Target, arsenate reductase from Pseudomonadota: MITVYGIPNCDTVKKARKWLDERGVTYSFHDFKKGGLTPERAADWIAELGVEKVVNKRGTTWKKLDPAIQESVTDTTAPALLASHTSLVKRPVIDLGEIRLIGFDKSVQADLEALLD

Starting design, a 64-residue minibinder: SMSPEEAELVAHVFAMAYLWYLEAGKKEPIEEVIRDFAKNFGVSEEEAERALEKEMEKIKAEQQ

Predicted starting complex, target first:
Amino acid sequence: MITVYGIPNCDTVKKARKWLDERGVTYSFHDFKKGGLTPERAADWIAELGVEKVVNKRGTTWKKLDPAIQESVTDTTAPALLASHTSLVKRPVIDLGEIRLIGFDKSVQADLEALLD
Amino acid sequence: SMSPEEAELVAHVFAMAYLWYLEAGKKEPIEEVIRDFAKNFGVSEEEAERALEKEMEKIKAEQQ
Repeated sequence: MITVYGIPNCDTVKKARKWLDERGVTYSFHDFKKGGLTPERAADWIAELGVEKVVNKRGTTWKKLDPAIQESVTDTTAPALLASHTSLVKRPVIDLGEIRLIGFDKSVQADLEALLD
Repeated sequence: SMSPEEAELVAHVFAMAYLWYLEAGKKEPIEEVIRDFAKNFGVSEEEAERALEKEMEKIKAEQQ
């Protein structure tokens, strides 16, 4: 089962879903605003990918955080923080079962093509 | 240097992690949170644990 996590109104999430739809790929969509995010799931993503890949440091939510808070976000502290502030999670997260991909740049698209071949 | 307001926000971040690991029964991450807090605030691990317990109780009260 493939699951796409994100927010439906995010441009990148829309692009990823359209890309999958055009290729006839079946997936579930998990809306962070409706379904939330458990600390356990966030911890699993961080363990696999690292806090640097999972945390959205480009958005205004991160940039508005006090620098002391930004420095306090580590592999250990991030799971609970992301669960309570899902806008800090990079979008989309594409769960392929065995692995997770984050974002939807050209590298992610190439990985998806190889894995869904 | 960290203002009192900044210190409270950072302590809250550590305490959220502390609470979750306690509820999940994950002993090793709890010890890591205590050590990291102690390093961040320049206090002993004993002082860090006491501060984390206090801050965690505030979070639990807010959840009710």

The site on the target is mostly helical. It includes A68, I69 and S72, the loop residues D66 and T76, a stretch from T77 to L81, and a separate helical segment bearing P39, E40 and A43. In the starting design, binder helix 1 runs across this surface from E6 to Y21, while helix 2 reaches target T76. All structures and effects on binding described here come from computation, and none has been measured. Each mutant is made from the running best, initially the starting design, and is compared with it.

## Mutant 1: F14Q

F14Q, in helix 1, is predicted to be damaging. Binder F14 rests against target S72 and T77, and with glutamine the complex is no longer modelled with confidence. A flexible polar side chain is probably a poor replacement for the broad face of the ring.

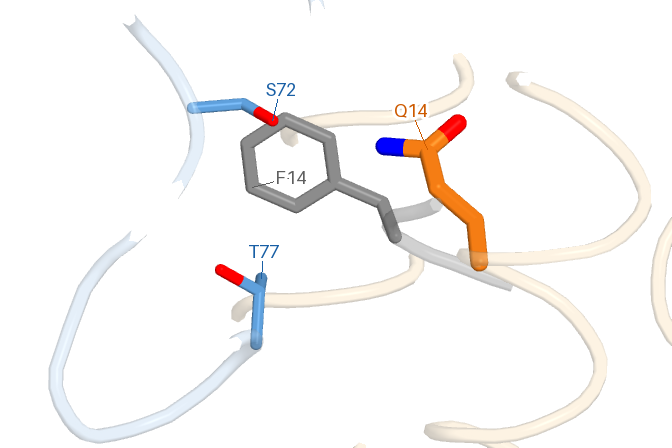
F14Q, with the old side chain in gray, the new one in orange, and target S72 and T77 in blue. The close-ups each come from a single predicted structure, whose polar contacts are dashed; a bond that most other predictions lack is treated as absent in the text.

## Mutant 2: V33Y

The helix 2 substitution V33Y is also predicted to be damaging. Binder V33 only grazes target T76, and the mutant has no reliable placement on the target. Tyrosine may need more room than this position offers.

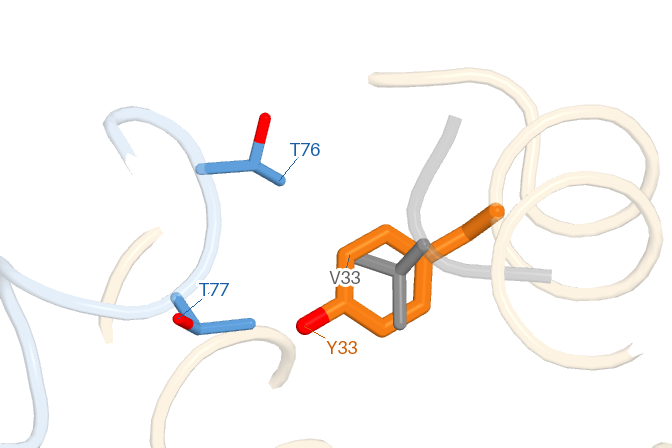
V33Y overlaid on the earlier design's pose, with target T76 and T77.

## Mutant 3: E6L

E6L, early in helix 1, is predicted to be advantageous. The glutamate holds a negative charge close to target D66, which is also negative. Leucine keeps the D66 contact and adds target I69, while binder V13 gains a contact with target S72. Relief of repulsion and added nonpolar packing plausibly both contribute. This mutant becomes the running best.

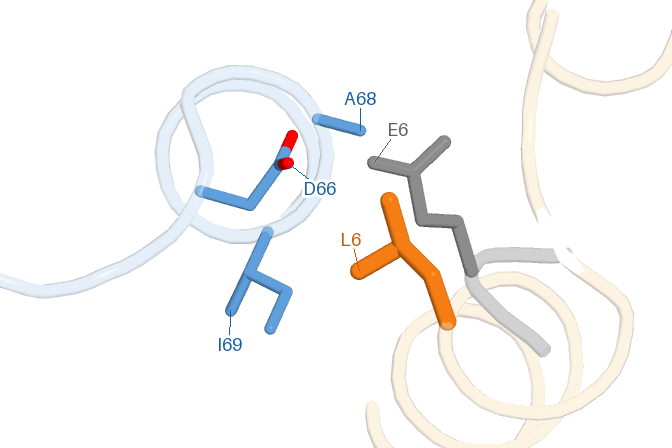
E6L beside target D66, A68 and I69.

## Mutant 4: A24Q

A24Q is predicted to be severely damaging. Binder A24, in helix 1, has no persistent contact with the target, yet the mutant yields no dependable complex. The contacts do not explain the loss, although the binder's own fold may need a small residue here.

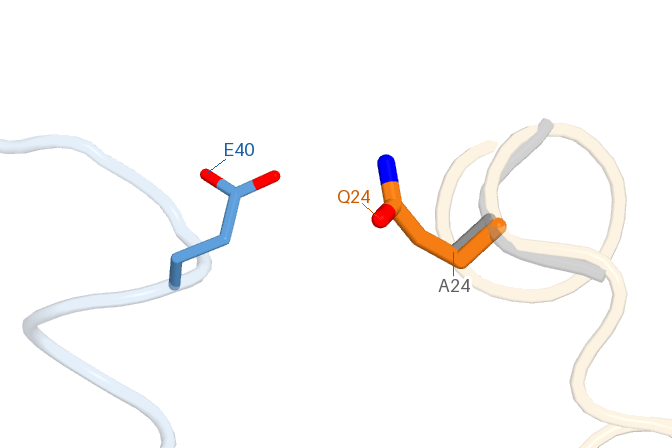
A24Q superimposed on the earlier design's pose, with target E40.

## Mutant 5: A17H

The prediction for A17H is strongly damaging. Binder A17 lies on the contact face of helix 1, against target T77, and with histidine the binder cannot be placed confidently. The ring is probably too large for the space that the methyl group occupies.

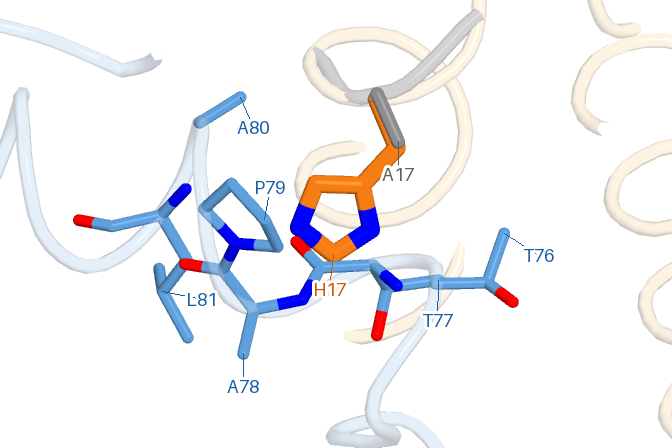
A17H laid onto the earlier design's pose, with target T76, T77, A78, P79, A80 and L81.

## Mutant 6: V13L

V13L, in helix 1, is predicted to be highly damaging. Binder V13 contacts target S72 in the running best, whereas the leucine mutant has no trustworthy binding geometry. Both side chains are nonpolar, which points to size or shape as the likely problem.

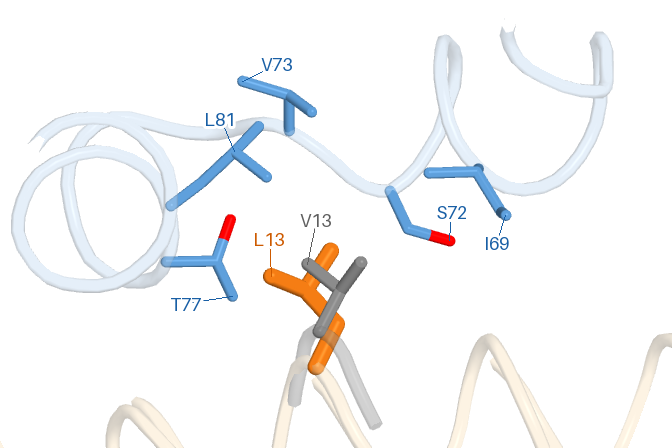
V13L among target I69, S72, V73, T77 and L81.

## Mutant 7: A17S

A17S is predicted to be severely damaging. The alanine sits against target T77, and adding just a hydroxyl leaves the arrangement of the complex uncertain. Bulk alone seems an insufficient explanation: a polar group may also be costly to bury here without a hydrogen-bond partner.

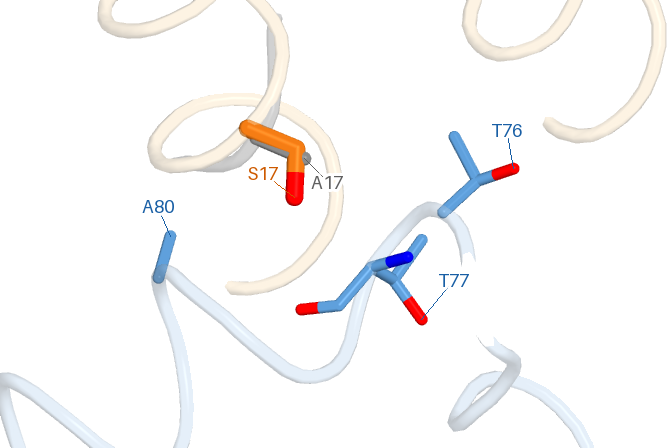
A17S with target T76, T77 and A80.

## Mutant 8: D36L

In helix 2, D36L is predicted to be damaging. Binder D36 makes no lasting target contact, and leucine only brushes target T74 and T76. So slight a contact may not repay placing a nonpolar group at a probably exposed position. The running best still carries E6L alone.

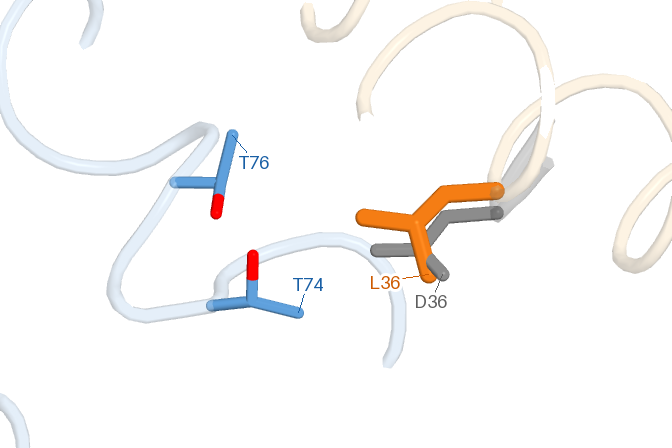
D36L with target T74 and T76.

## Mutant 9: N40F

N40F is predicted to be strongly advantageous. Binder N40, in helix 2, does not engage the target consistently, but phenylalanine lies against target A68 and E71. The ring probably extends the interface by covering the alanine methyl and the nonpolar part of the glutamate side chain. The running best becomes E6L/N40F.

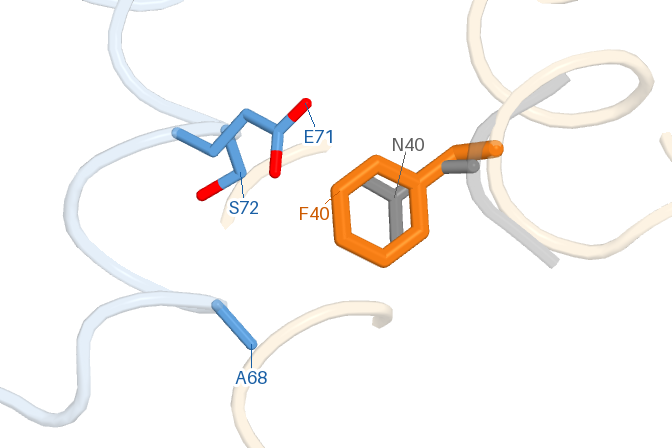
N40F beside target A68, E71 and S72.

## Mutant 10: L6N

L6N is predicted to be very damaging. In the running best, binder L6 touches target D66, A68 and I69. Asparagine retains only D66, to which it forms a hydrogen bond. Binder M2 gains target A68, but binder V13 and E32 lose their packing against target S72 and T76, respectively. The new hydrogen bond apparently cannot replace leucine's nonpolar coverage, so avoiding a negative charge seems insufficient here.

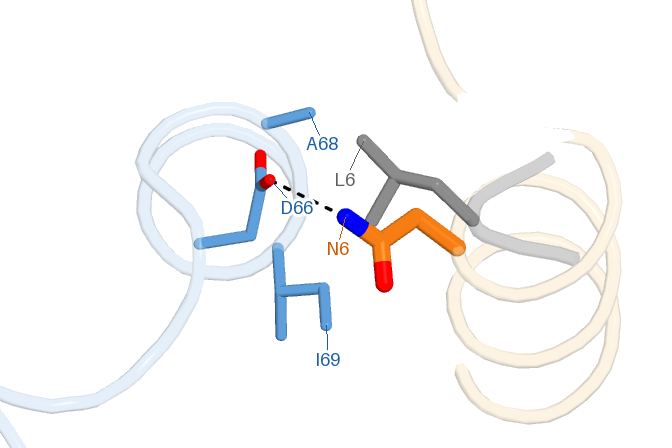
L6N with target D66, A68 and I69.

## Mutant 11: L9Q

The helix 1 substitution L9Q is predicted to be advantageous. Leucine and glutamine both lean on target I69, so the contacts do not account for the gain. Glutamine may suit a partly exposed position, packing through its methylene groups while its amide faces water. The running best is now E6L/L9Q/N40F.

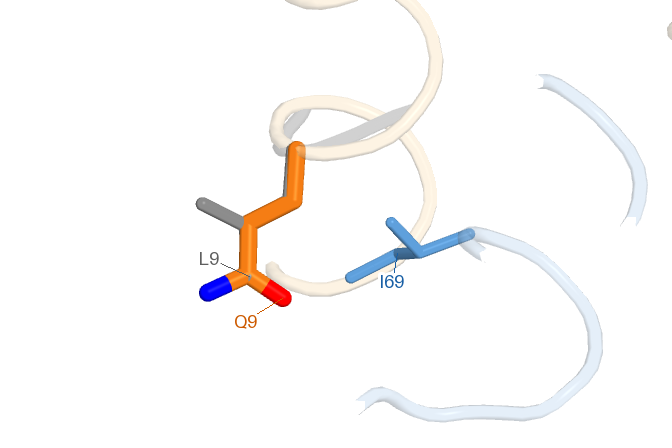
L9Q next to target I69.

## Mutant 12: A17G

A17G is predicted to be damaging. Removing the methyl group forfeits the contact with target T77, leaving only a glancing approach to target A80. Glycine probably leaves a gap and may also loosen helix 1. The penalty is smaller than for histidine or serine, consistent with a space that accepts a vacancy more readily than added bulk or polarity.

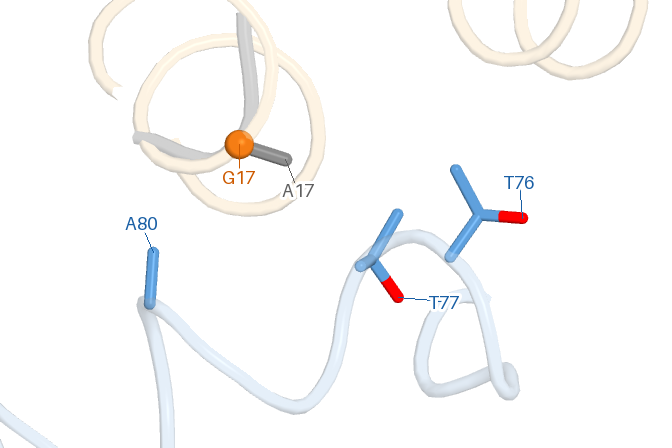
A17G with target T76, T77 and A80.

## Mutant 13: A17K

For A17K, the predicted effect is severely damaging. The fit of alanine against target T77 gives way to a complex that cannot be reliably modelled. Lysine is long and charged, and both properties are likely to be unfavorable at a closely packed position.

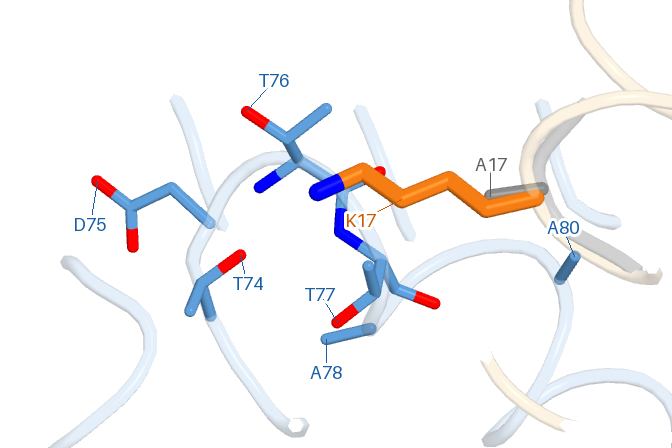
A17K overlaid on the earlier design's pose, with target T74, D75, T76, T77, A78 and A80.

## Mutant 14: P29S

P29S is predicted to be tolerated, with essentially no change. Binder P29, in helix 2, has a marginal contact with target T76 that serine does not maintain, while binder V13 picks up target T77. Position 29 appears to contribute little to the interface, and the substitution is not carried forward.

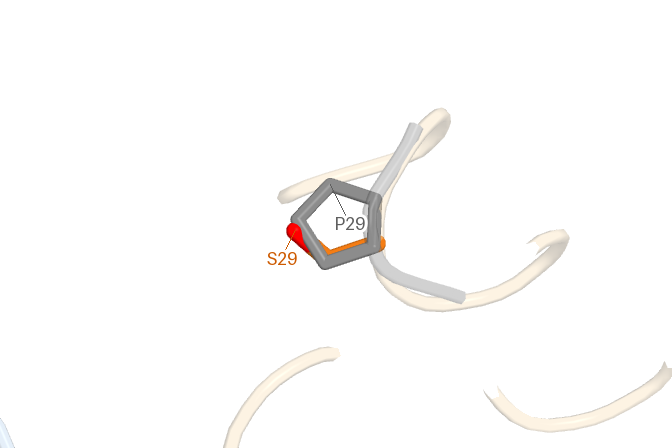
P29S, with no target residue near enough to be drawn.

## Mutant 15: V10L

In helix 1, V10L is predicted to be damaging. Leucine meets target A68 and I69 as valine does, but its neighbors lose contacts: binder L6 with target A68, binder Q9 with target I69, and binder V13 with target S72. The longer side chain may prop this part of the helix away from the target.

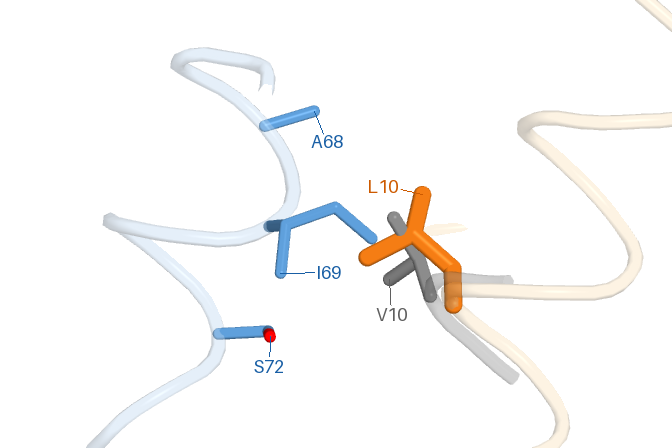
V10L beside target A68, I69 and S72.

## Mutant 16: W20F

W20F is predicted to be tolerated, leaving the design about level. Binder W20, in helix 1, covers target P39, E40, A43 and P79 and donates a hydrogen bond to E40. Phenylalanine keeps P39, E40 and A43 but loses P79 and the hydrogen bond, suggesting that the shared aromatic packing matters more than either. The running best keeps W20.

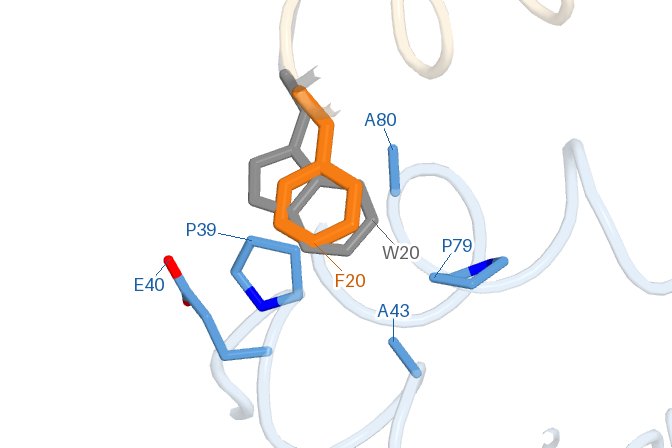
W20F among target P39, E40, A43, P79 and A80.

## Mutant 17: E32R

The charge reversal E32R, in helix 2, is predicted to be tolerated, with no clear gain or loss. Arginine, like glutamate, lies against target T76 and forms a hydrogen bond with it. Threonine is uncharged and can both donate and accept hydrogen bonds, which may explain why either charge serves. Binder E32 is retained.

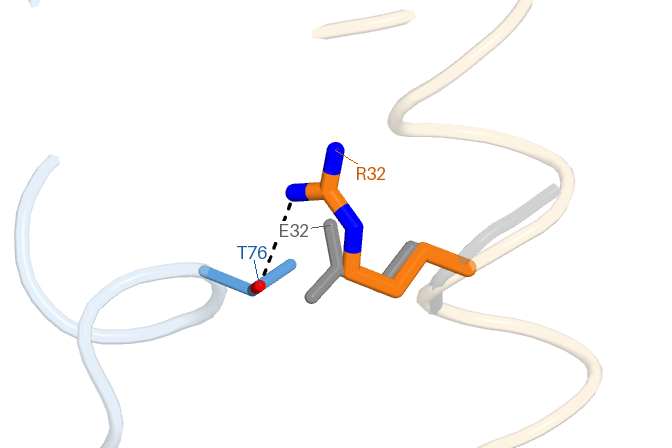
E32R next to target T76.

## Mutant 18: A17Q

A17Q is predicted to be strongly damaging. Alanine contacts target T77, whereas glutamine gives no convincing model of the complex. Because glutamine is neutral, the result suggests that extra size and polarity are enough to disrupt this position, even without lysine's charge.

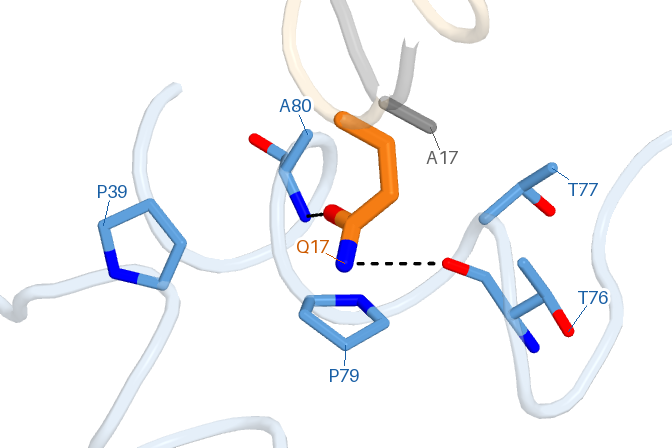
A17Q with target P39, T76, T77, P79 and A80.

## Mutant 19: E32Q

E32Q is predicted to be tolerated and effectively neutral. Glutamine stays against target T76 but lacks the hydrogen bond that glutamate makes. Taken with E32R, this implies that neither the charge nor that bond contributes much. The running best is unchanged.

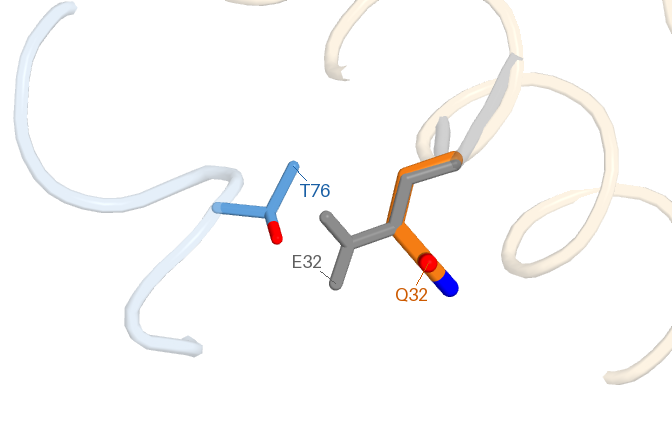
E32Q next to target T76.

## The overall best design and the target's preferences

The best design in the series is E6L/L9Q/N40F. It is predicted to bind far better than the starting design, and its interface is modelled with confidence.

Final sequence: SMSPELAEQVAHVFAMAYLWYLEAGKKEPIEEVIRDFAKFFGVSEEEAERALEKEMEKIKAEQQ

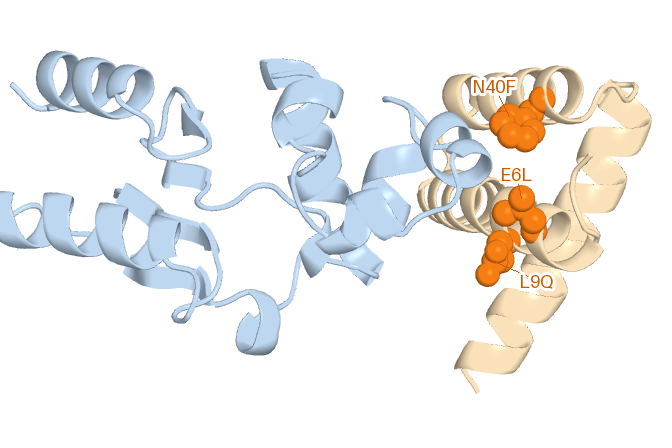
The whole final complex, with the target in pale blue, the binder in pale orange, and the side chains that differ from the start as orange spheres.

The predictions favor a closely fitted, mostly nonpolar face on binder helix 1. Near target D66, A68 and I69, they prefer leucine at binder position 6 and valine at 10, with glutamine ahead of leucine at 9. Against target S72 and T77, they favor valine at binder position 13, phenylalanine at 14 and alanine at 17, where every replacement tried fares worse. On helix 2, phenylalanine at 40 gives the largest predicted gain and, in the final complex, covers target A68, E71 and S72.

Either tryptophan or phenylalanine serves at binder position 20, and positions 29 and 32 accept the polar replacements tried. Binder Y21 forms a hydrogen bond to the backbone of target T76, but its importance is untested. The predictions argue against an acidic or short polar residue at binder position 6, leucine at 10 or 13, glutamine at 14, and any added bulk or polarity at 17. Away from the main contacts, they also disfavor glutamine at 24, tyrosine at 33 and leucine at 36.